# Mutating a minibinder against a bacterial DUF374 protein

The starting design is a 94-residue minibinder that lays its strands across helices of a bacterial DUF374 domain-containing protein.

Target: MLPWLISVAVRVLAATWRVERPPWPVEGPCVVALWHGHQLPMIALHRGRNLVAMTSLSRDGGLVAAVLTRLGYSVLRGSSSRGGAEALMACVLALREGRSPALAVDGPRGPAGSVAPGAEALARAGRVPVVFGRVLAAGWRARSWDRFLVPWPFAKVVLEYGLWSTEDGPLEAAMARFREP

Starting design: DEDPEGVFIVIELSQLPPFKDEKNFVKLASRLGIEPLKQGKTVHIWVIDDDDPEPLTLLEIRKVGDEIKILVFYLYGNNLTKKEFEFDEKEVEN

A model of the two together, with the target as the first chain:
């Protein structure tokens, strides 16, 4: 019930936005890296992109997974007792199936704008590029560590993408230019 | 939420010293993470094959007391196999 209502609310809200969307920068599977605080507009605006969303095993992760499923995403959840190796291998299997795992690189606990090394390692192991994105929009921002963004109804929502390959140096350096909307 | 930011290493199989068997391979690969393990960090090591993209190995390594505990995932095609190993820390260091 609640996940369905949230999914409908997200779709209705996104339908009101004036979206500026650049071309997707790659053909084929990739690792998608995003900021935790931008996840709502990113989730709302990439539904047809053949992405696999990663969620935590927390109680809130279960709700998020249900919402993502209703929005058309495949969802992978980490083990509650493990360092996530099973989830990482599932990401590789998804890449081999032509799907693109999406990870919030500064979550689940921040700090905001940090880049966890797992996304870069996964991309290197899977031999795929990283597409990283951010959202520029006016909206409500939670007081949480990630300053969770909910763009206003009818807001202009600008997407920006960057592309990283293994020859570009550290992923963290490339993503630094995408901090601080 | 249980596994905070860890250490990730990616290495090509050809970069490892010669090994005679699976146990020797796991020990040699795990040595790459010995310093973060001493700091209490979980280490993930991806081993890739420069000549064949099909095989992929992931080691998840933790230190518990004086023991190094390793979970190894082998992926070949769509076949995923999981094995567990344990060594004394000194075995890995040497």
């Amino acid at each position: 019930m609640l996940p369905w209502l949230i999914s409908v609310a997200v779709r209705v809200l996104a339908a009101t936005w004036r979206v500026e969307r650049p071309p997707w920068p790659v053909e084929g599977p990739c690792v998608v890296a995003l900021w935790h605080g931008h996840q709502l507009p990113m989730i709302a605006l990439h539904r047809g992109r053949n992405l696999v969303a990663m969620t935590s095993l927390s109680r809130d992760g279960g709700l998020v997974a249900a919402v993502l499923t209703r929005l058309g995403y495949s969802v992978l959840r980490g083990s509650s007792s493990r360092g996530g190796a099973e989830a990482l291998m599932a990401c590789v299997l998804a890449l081999r199936e032509g799907r693109s795992p999406a990870l919030a690189v500064d979550g689940p606990r921040g700090p905001a704008g940090s880049v966890a090394p797992g996304a870069e390692a996964l991309a290197r192991a899977g031999r795929v590029p990283v597409v990283f994105g951010r959202v520029l929009a006016a909206g409500w921002r939670a007081r949480s560590w990630d300053r969770f963004l909910v763009p206003w109804p009818f807001a202009k929502v600008v997407l920006e993408y960057g592309l990283w390959s293994t020859e570009d140096g550290p992923l963290e350096a490339a993503m630094a230019r995408f901090r601080e909307p | 939420d249980e596994d905070p930011e860890g250490v990730f290493i990616v290495i090509e199989l050809s970069q490892l010293p010669p090994f005679k068997d699976e146990k020797n391979f796991v020990k040699l690969a795990s040595r790459l993470g010995i310093e973060p393990l001493k700091q209490g960090k979980t280490v993930h090591i991806w081993v890739i094959d420069d000549d064949d993209p099909e095989p992929l190995t992931l080691l998840e390594i933790r230190k518990v007391g004086d023991e190094i505990k390793i979970l190894v995932f082998y992926l070949y095609g769509n076949n995923l196999t999981k094995k567990e190993f344990e060594f004394d820390e000194k075995e890995v260091e040497n």

The binder's Phe8, Trp46, Leu58, Phe73 and Leu75 cover a largely nonpolar target surface around Leu88, Met89 and Ala121, while binder loops hydrogen-bond to target Arg96 and Arg127. All structures and binding outcomes here are computed, not measured. Each variant mutates the running best, initially this design, and its mutations carry forward only where stated.

## Variant 1

Binder Ile48 grazes target Ala125, Glu54's backbone bonds to target Arg96, and Leu56 touches target Val92. Do Ile48→Ala, Glu54→Met and Leu56→Phe improve binding?

No, predicted binding declines sharply. No reliable pose emerges, so contacts cannot explain why.

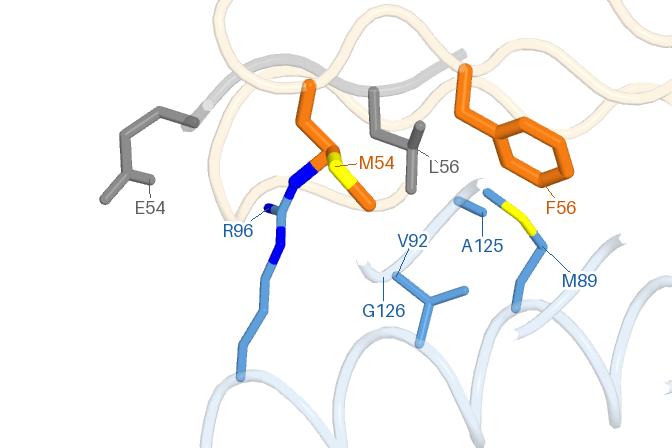
Leu56→Phe and Glu54→Met near target Val92 and Arg96, with old side chains gray, new ones orange and target residues blue. Dashes in these pictures mark polar contacts in a single prediction; the text counts only contacts that most of the models share.

## Variant 2

Binder Glu54 bonds to target Arg96, and Lys82 skims target Glu86. Are Glu54→Trp and Lys82→Asn likely to hurt?

Yes, the predicted harm is large. Trp54 keeps the backbone bond, while Asn82 has no lasting contact. Removing charges that complement the target may be the cost.

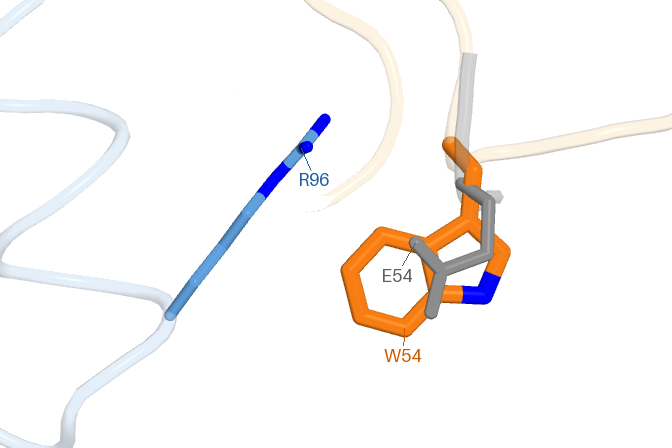
Glu54→Trp beside target Arg96.

## Variant 3

Binder Trp46 nestles among target Leu88, Met89, Val92, Ala121, Leu122 and Ala125; Asp1 is free, and Leu71 brushes target Glu86. Are Asp1→Tyr, Trp46→Ile and Leu71→Tyr an upgrade or a downgrade?

A predicted downgrade. Ile46 reaches only target Leu88, and neither tyrosine settles firmly on the target. Isoleucine probably underfills the hollow.

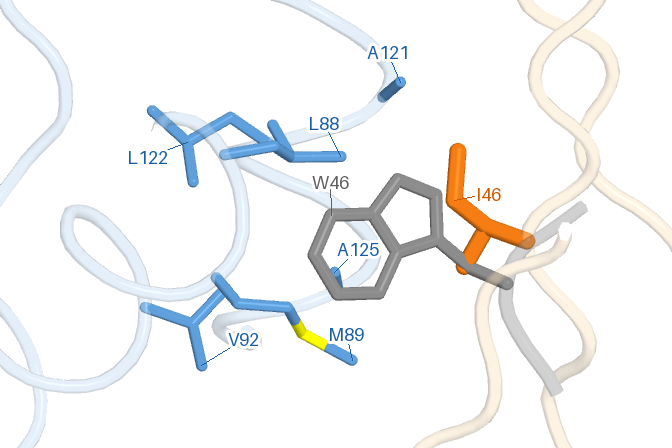
Trp46→Ile among target Leu88, Val92, Ala121 and Ala125.

## Variant 4

Binder Phe8 covers target Leu88, Pro117, Gly118 and Ala121, while Leu75 meets target Met89, Val92, Leu93 and Arg96. Do Phe8→Val and Leu75→Met enhance affinity, reduce it or neither?

They are computed to be about neutral. Flexible, nonpolar Met75 keeps leucine's partners. Val8 retains only target Pro117, a loss perhaps offset by new packing from binder Ile48 and Leu56.

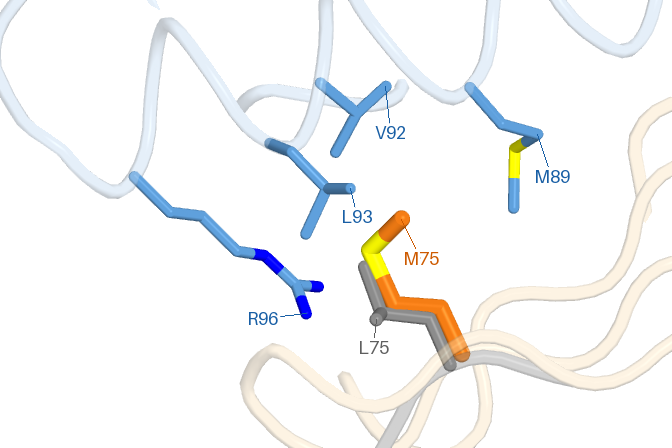
Leu75→Met against target Met89, Val92, Leu93 and Arg96.

## Variant 5

Binder Asp3 has no stable partner, and Trp46 occupies the hollow between target helices. Do Asp3→Glu and Trp46→Phe affect binding?

They seem to: predicted binding improves, and both join the running best. Glu3 stays free, while Phe46 touches target Leu88, Ala121 and Ala125. Contacts shrink, so they do not explain the gain, though a smaller aromatic ring may fit more comfortably.

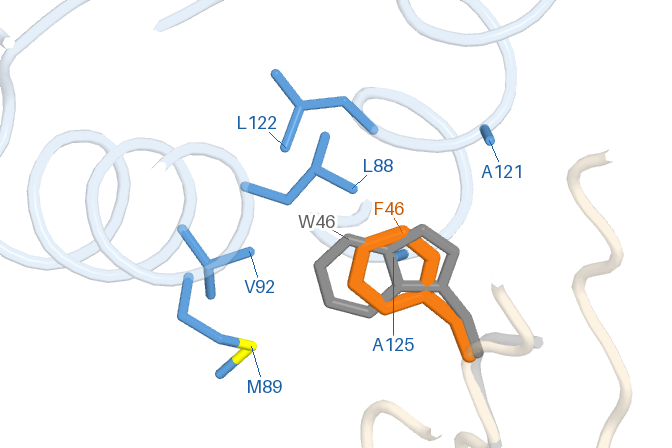
Trp46→Phe among target Leu88, Ala121 and Ala125.

## Variant 6

Binder Asp1 and Glu5 are unengaged, and Leu58 rests on target Ala85, Leu88 and Met89. Do Asp1→Ser, Glu5→Asn and Leu58→Ile improve on the running best?

No, modelled binding declines. Ile58 keeps the same partners and Asn5 gains a hydrogen bond to target Arg109, so the contacts offer no clear cause.

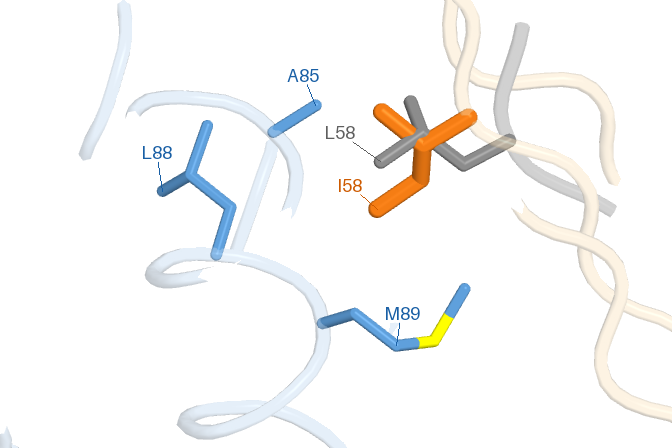
Leu58→Ile against target Ala85, Leu88 and Met89.

## Variant 7

Binder Ile48 touches target Ala125, Glu60 bonds to target Ala85's backbone, and Phe73 covers target Ala85, Glu86 and Met89. Would Ile48→Thr, Glu60→Gln and Phe73→Leu hurt?

No, the predicted interaction stays much the same. Thr48 loosens and Gln60 loses the bond, but Leu73 keeps its predecessor's partners, suggesting that a ring is optional there.

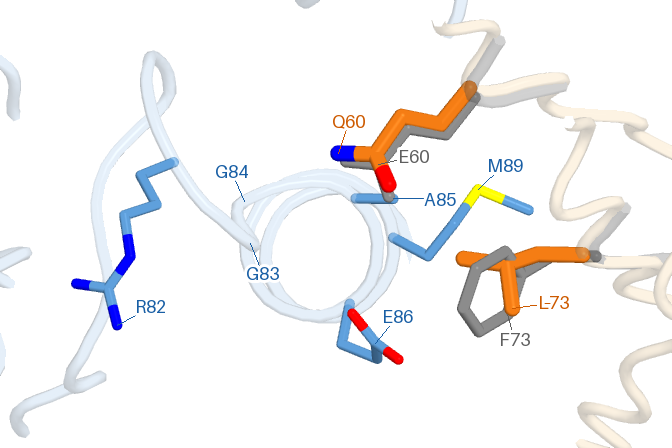
Phe73→Leu and Glu60→Gln near target Ala85, Glu86 and Met89.

## Variant 8

Binder Asp1 is free, His44 touches target Ala85 and Leu88, and Glu60 bonds to target Ala85. Are Asp1→Leu, His44→Tyr and Glu60→Gln a step up or down?

A predicted step up, and all three join the running best. Leu1 tucks against target Leu34, Ala53 and Leu103, its backbone bonding to target Gln39. Tyr44 adds target Gly84, and Gln60 bonds to target Ser81's backbone. Binder Glu2 and Glu3 also engage, at target Met54 and Gly118 respectively. The docked N-terminus and broader ring may both help, but no mutation is tested alone.

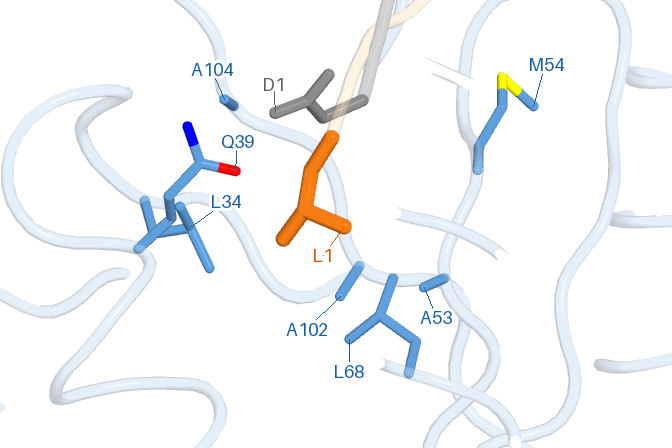
Asp1→Leu near target Leu34, Gln39 and Ala53.

## Variant 9

Binder Pro4 sits on target Met54, Gly84 and Leu88, and Leu75 on target Met89, Leu93 and Arg96. Are Pro4→Gln and Leu75→Lys affinity-enhancing, reducing or neutral?

Strongly reducing, by prediction. Gln4 disengages, and Lys75 keeps only target Leu93. Losing proline may loosen the N-terminus, while lysine probably suits neither the nonpolar patch nor the nearby arginine.

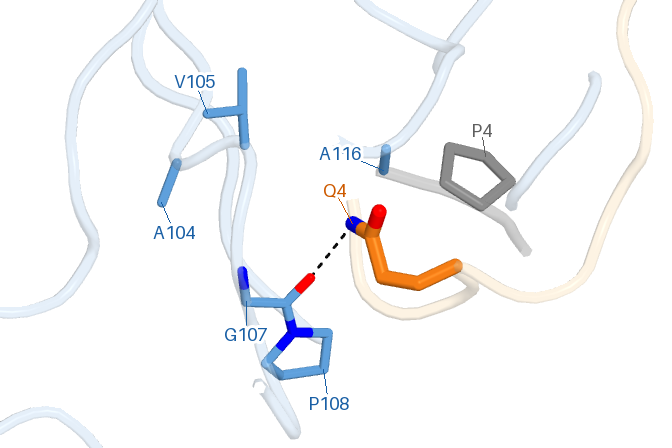
Pro4→Gln near target Ala104, Pro108 and Ala116, with the old binder overlaid on the new pose.

## Variant 10

Binder Glu3 bonds to the backbone of target Gly118 and Ala119, and Leu75 spans target Met89, Leu93 and Arg96. Do Glu3→His and Leu75→Lys change binding?

Apparently so: computed binding weakens. His3 bonds instead to target Ala104 and Gly107. Lys75 again keeps only target Leu93, making it the likelier culprit.

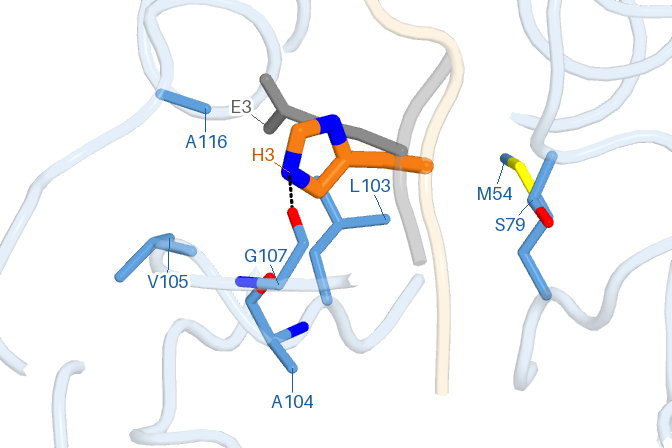
Glu3→His near target Leu103, Ala104 and Gly107.

## Variant 11

Binder Phe8 lies over target Leu88, Pro117, Gly118 and Ala121, and Asp50 grazes target Arg127. Do Phe8→Tyr and Asp50→Gln improve binding?

No, predicted binding is on a par. Both positions keep their contacts, suggesting room for tyrosine's hydroxyl but little use for it.

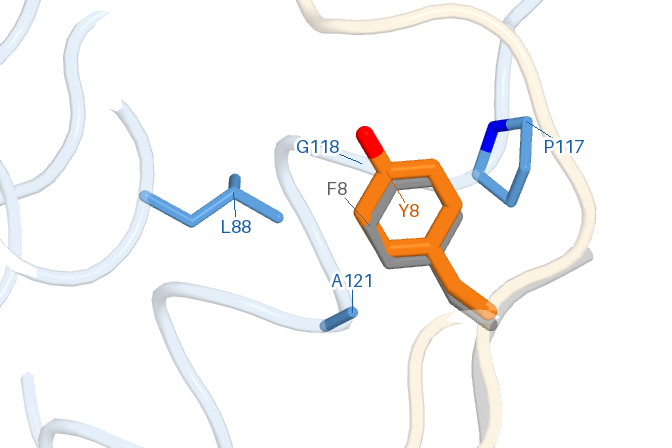
Phe8→Tyr over target Leu88, Pro117, Gly118 and Ala121.

## Variant 12

Binder Phe8 covers the target's Pro117 patch, and Tyr44 covers target Gly84, Ala85 and Leu88. Are Phe8→Leu and Tyr44→Val likely to do harm?

Yes, a large loss is predicted. Leu8 loses target Gly118, and Val44 keeps only target Ala85. Since position 8 tolerates valine in variant 4, shrinking position 44 is the stronger suspect.

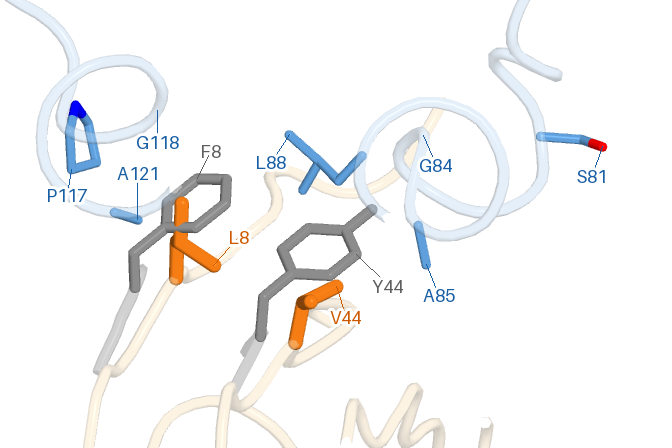
Phe8→Leu and Tyr44→Val near target Ala85, Leu88 and Pro117.

## Variant 13

Binder Phe46 touches target Ala121 and Ala125, while Glu54 and Leu75 both meet target Arg96. Are Phe46→Tyr, Glu54→Met and Leu75→Tyr an upgrade or a downgrade?

A steep predicted downgrade. Both tyrosines stay packed, but binder positions 54 and 77 lose their backbone bonds to target Arg96. That loss, or a hydroxyl in the nonpolar hollow, may be responsible.

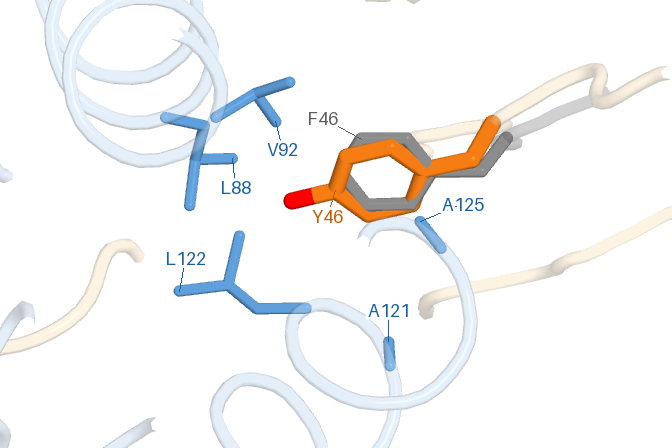
Phe46→Tyr among target Ala121, Leu122 and Ala125.

## Variant 14

Binder Tyr44 and Leu75 rest along one target helix, around its Ala85 and Leu93 respectively. How should Tyr44→Val and Leu75→Thr be classed for affinity?

As sharply reducing in the model. Val44 loses steady contact, and Thr75 keeps only target Leu93. Both are probably too short to cover the helix.

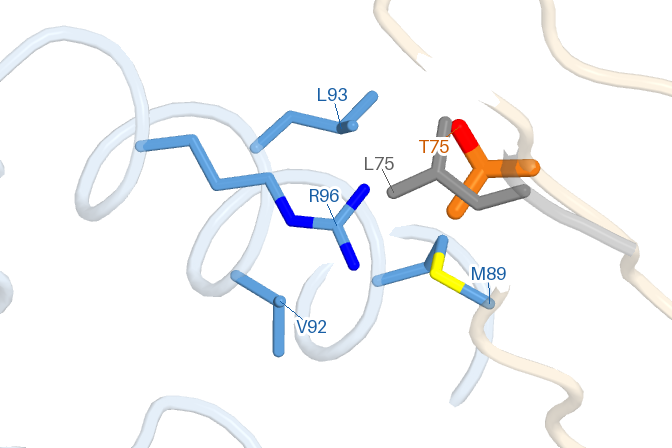
Leu75→Thr beside target Met89, Leu93 and Arg96.

## Variant 15

Binder Leu1 nestles by target Leu34, Phe8 covers the target's Pro117 patch, and Val10 touches target Ala121 and Arg124. Do Leu1→Tyr, Phe8→Thr and Val10→Asp affect binding?

They seem to: predicted binding weakens greatly. All three new residues merely skim the target. Polar side chains at 8 and 10 probably sacrifice the first strand's hydrophobic packing.

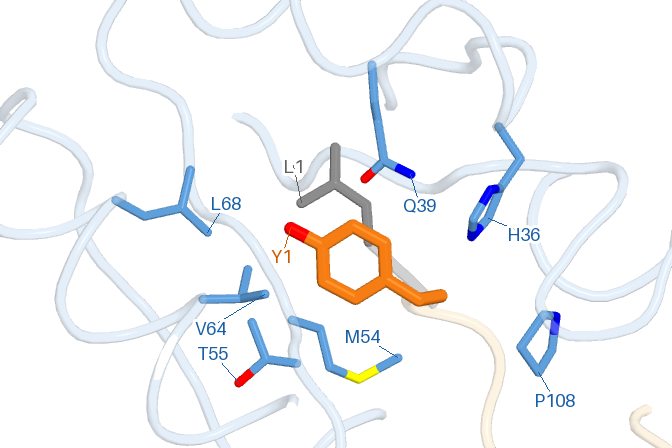
Leu1→Tyr near target Gln39, Met54 and Thr55.

## Variant 16

Binder Glu2 pairs backbones with target Met54 and bonds to target Ser79, while Tyr44 covers target Gly84, Ala85 and Leu88. Do Glu2→Arg and Tyr44→Met beat the running best?

No, modelled binding falls steeply. Met44 keeps the same partners. Arg2 retains the backbone pairing but loses the serine bond and approaches target Arg109, so charge repulsion is a plausible cause.

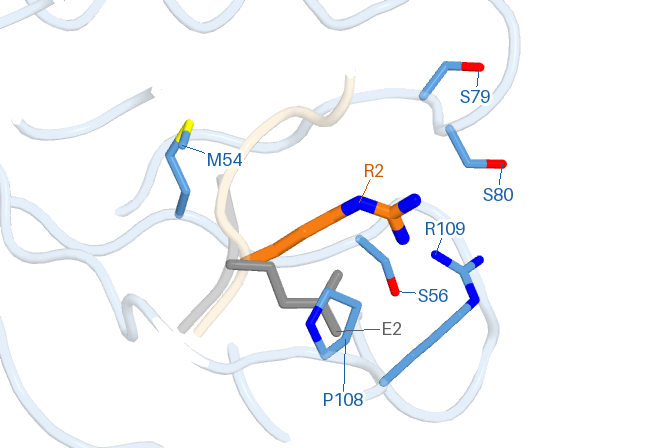
Glu2→Arg near target Met54, Ser79 and Arg109.

## Variant 17

Binder Leu1 contacts target Leu34, Ala53 and Leu103, Gly6 brushes target Pro117, and Lys38 is free. Would Leu1→Asp, Gly6→Gln and Lys38→Arg hurt?

No, the interaction is predicted to stay about the same. Asp1 only grazes target Arg109, Gln6 and Arg38 are unengaged, and binder Glu2 and Glu3 lose some contacts. This tolerance is unexplained, but suggests that Leu1's packing is dispensable.

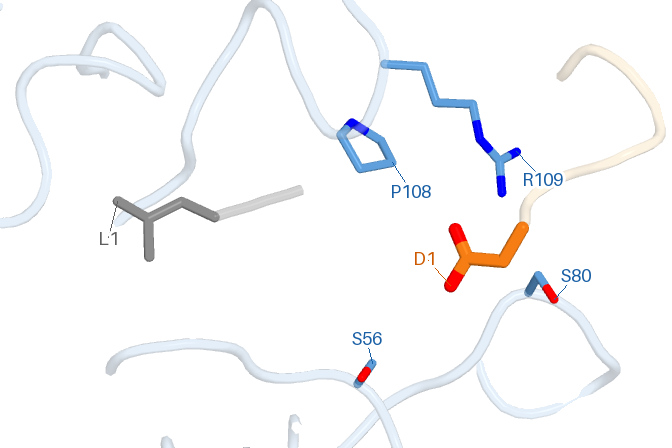
Leu1→Asp near target Pro108 and Arg109, with the old binder overlaid on the new pose.

## What does this target want from a binder?

The best design overall is variant 8, predicted to bind better than the start. It carries Asp1→Leu, Asp3→Glu, His44→Tyr, Trp46→Phe and Glu60→Gln.

Final design: LEEPEGVFIVIELSQLPPFKDEKNFVKLASRLGIEPLKQGKTVYIFVIDDDDPEPLTLLQIRKVGDEIKILVFYLYGNNLTKKEFEFDEKEVEN

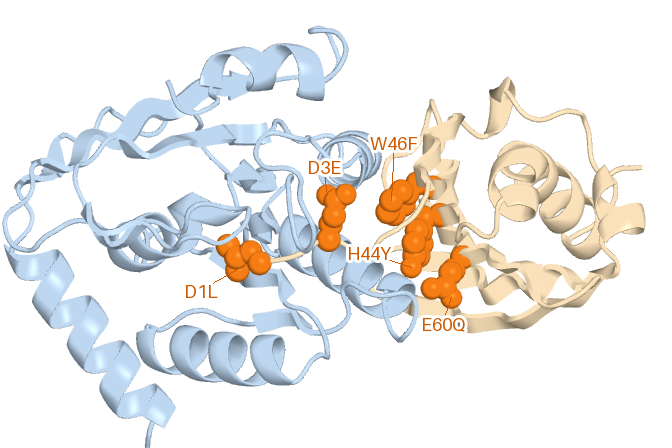
The final complex, with the target pale blue, the binder pale orange and side chains that differ from the start as orange spheres.

The predictions favor a nonpolar sheet face over the target's helices, with Tyr44, Phe46, Leu56, Leu58, Val10, and leucine or methionine at 75. Binder position 8 appears to accept phenylalanine, tyrosine or valine, and position 73 phenylalanine or leucine. At the rim, they favor keeping binder Glu2, Pro4 and Glu54, along with the backbone bonds to target Arg96.

They disfavor short, branched side chains at binder positions 44, 46 and 75, polar replacements at 8 and 10 together, and positive charges near target Arg96 or Arg109. Because every variant combines mutations, these preferences for individual positions remain inferences.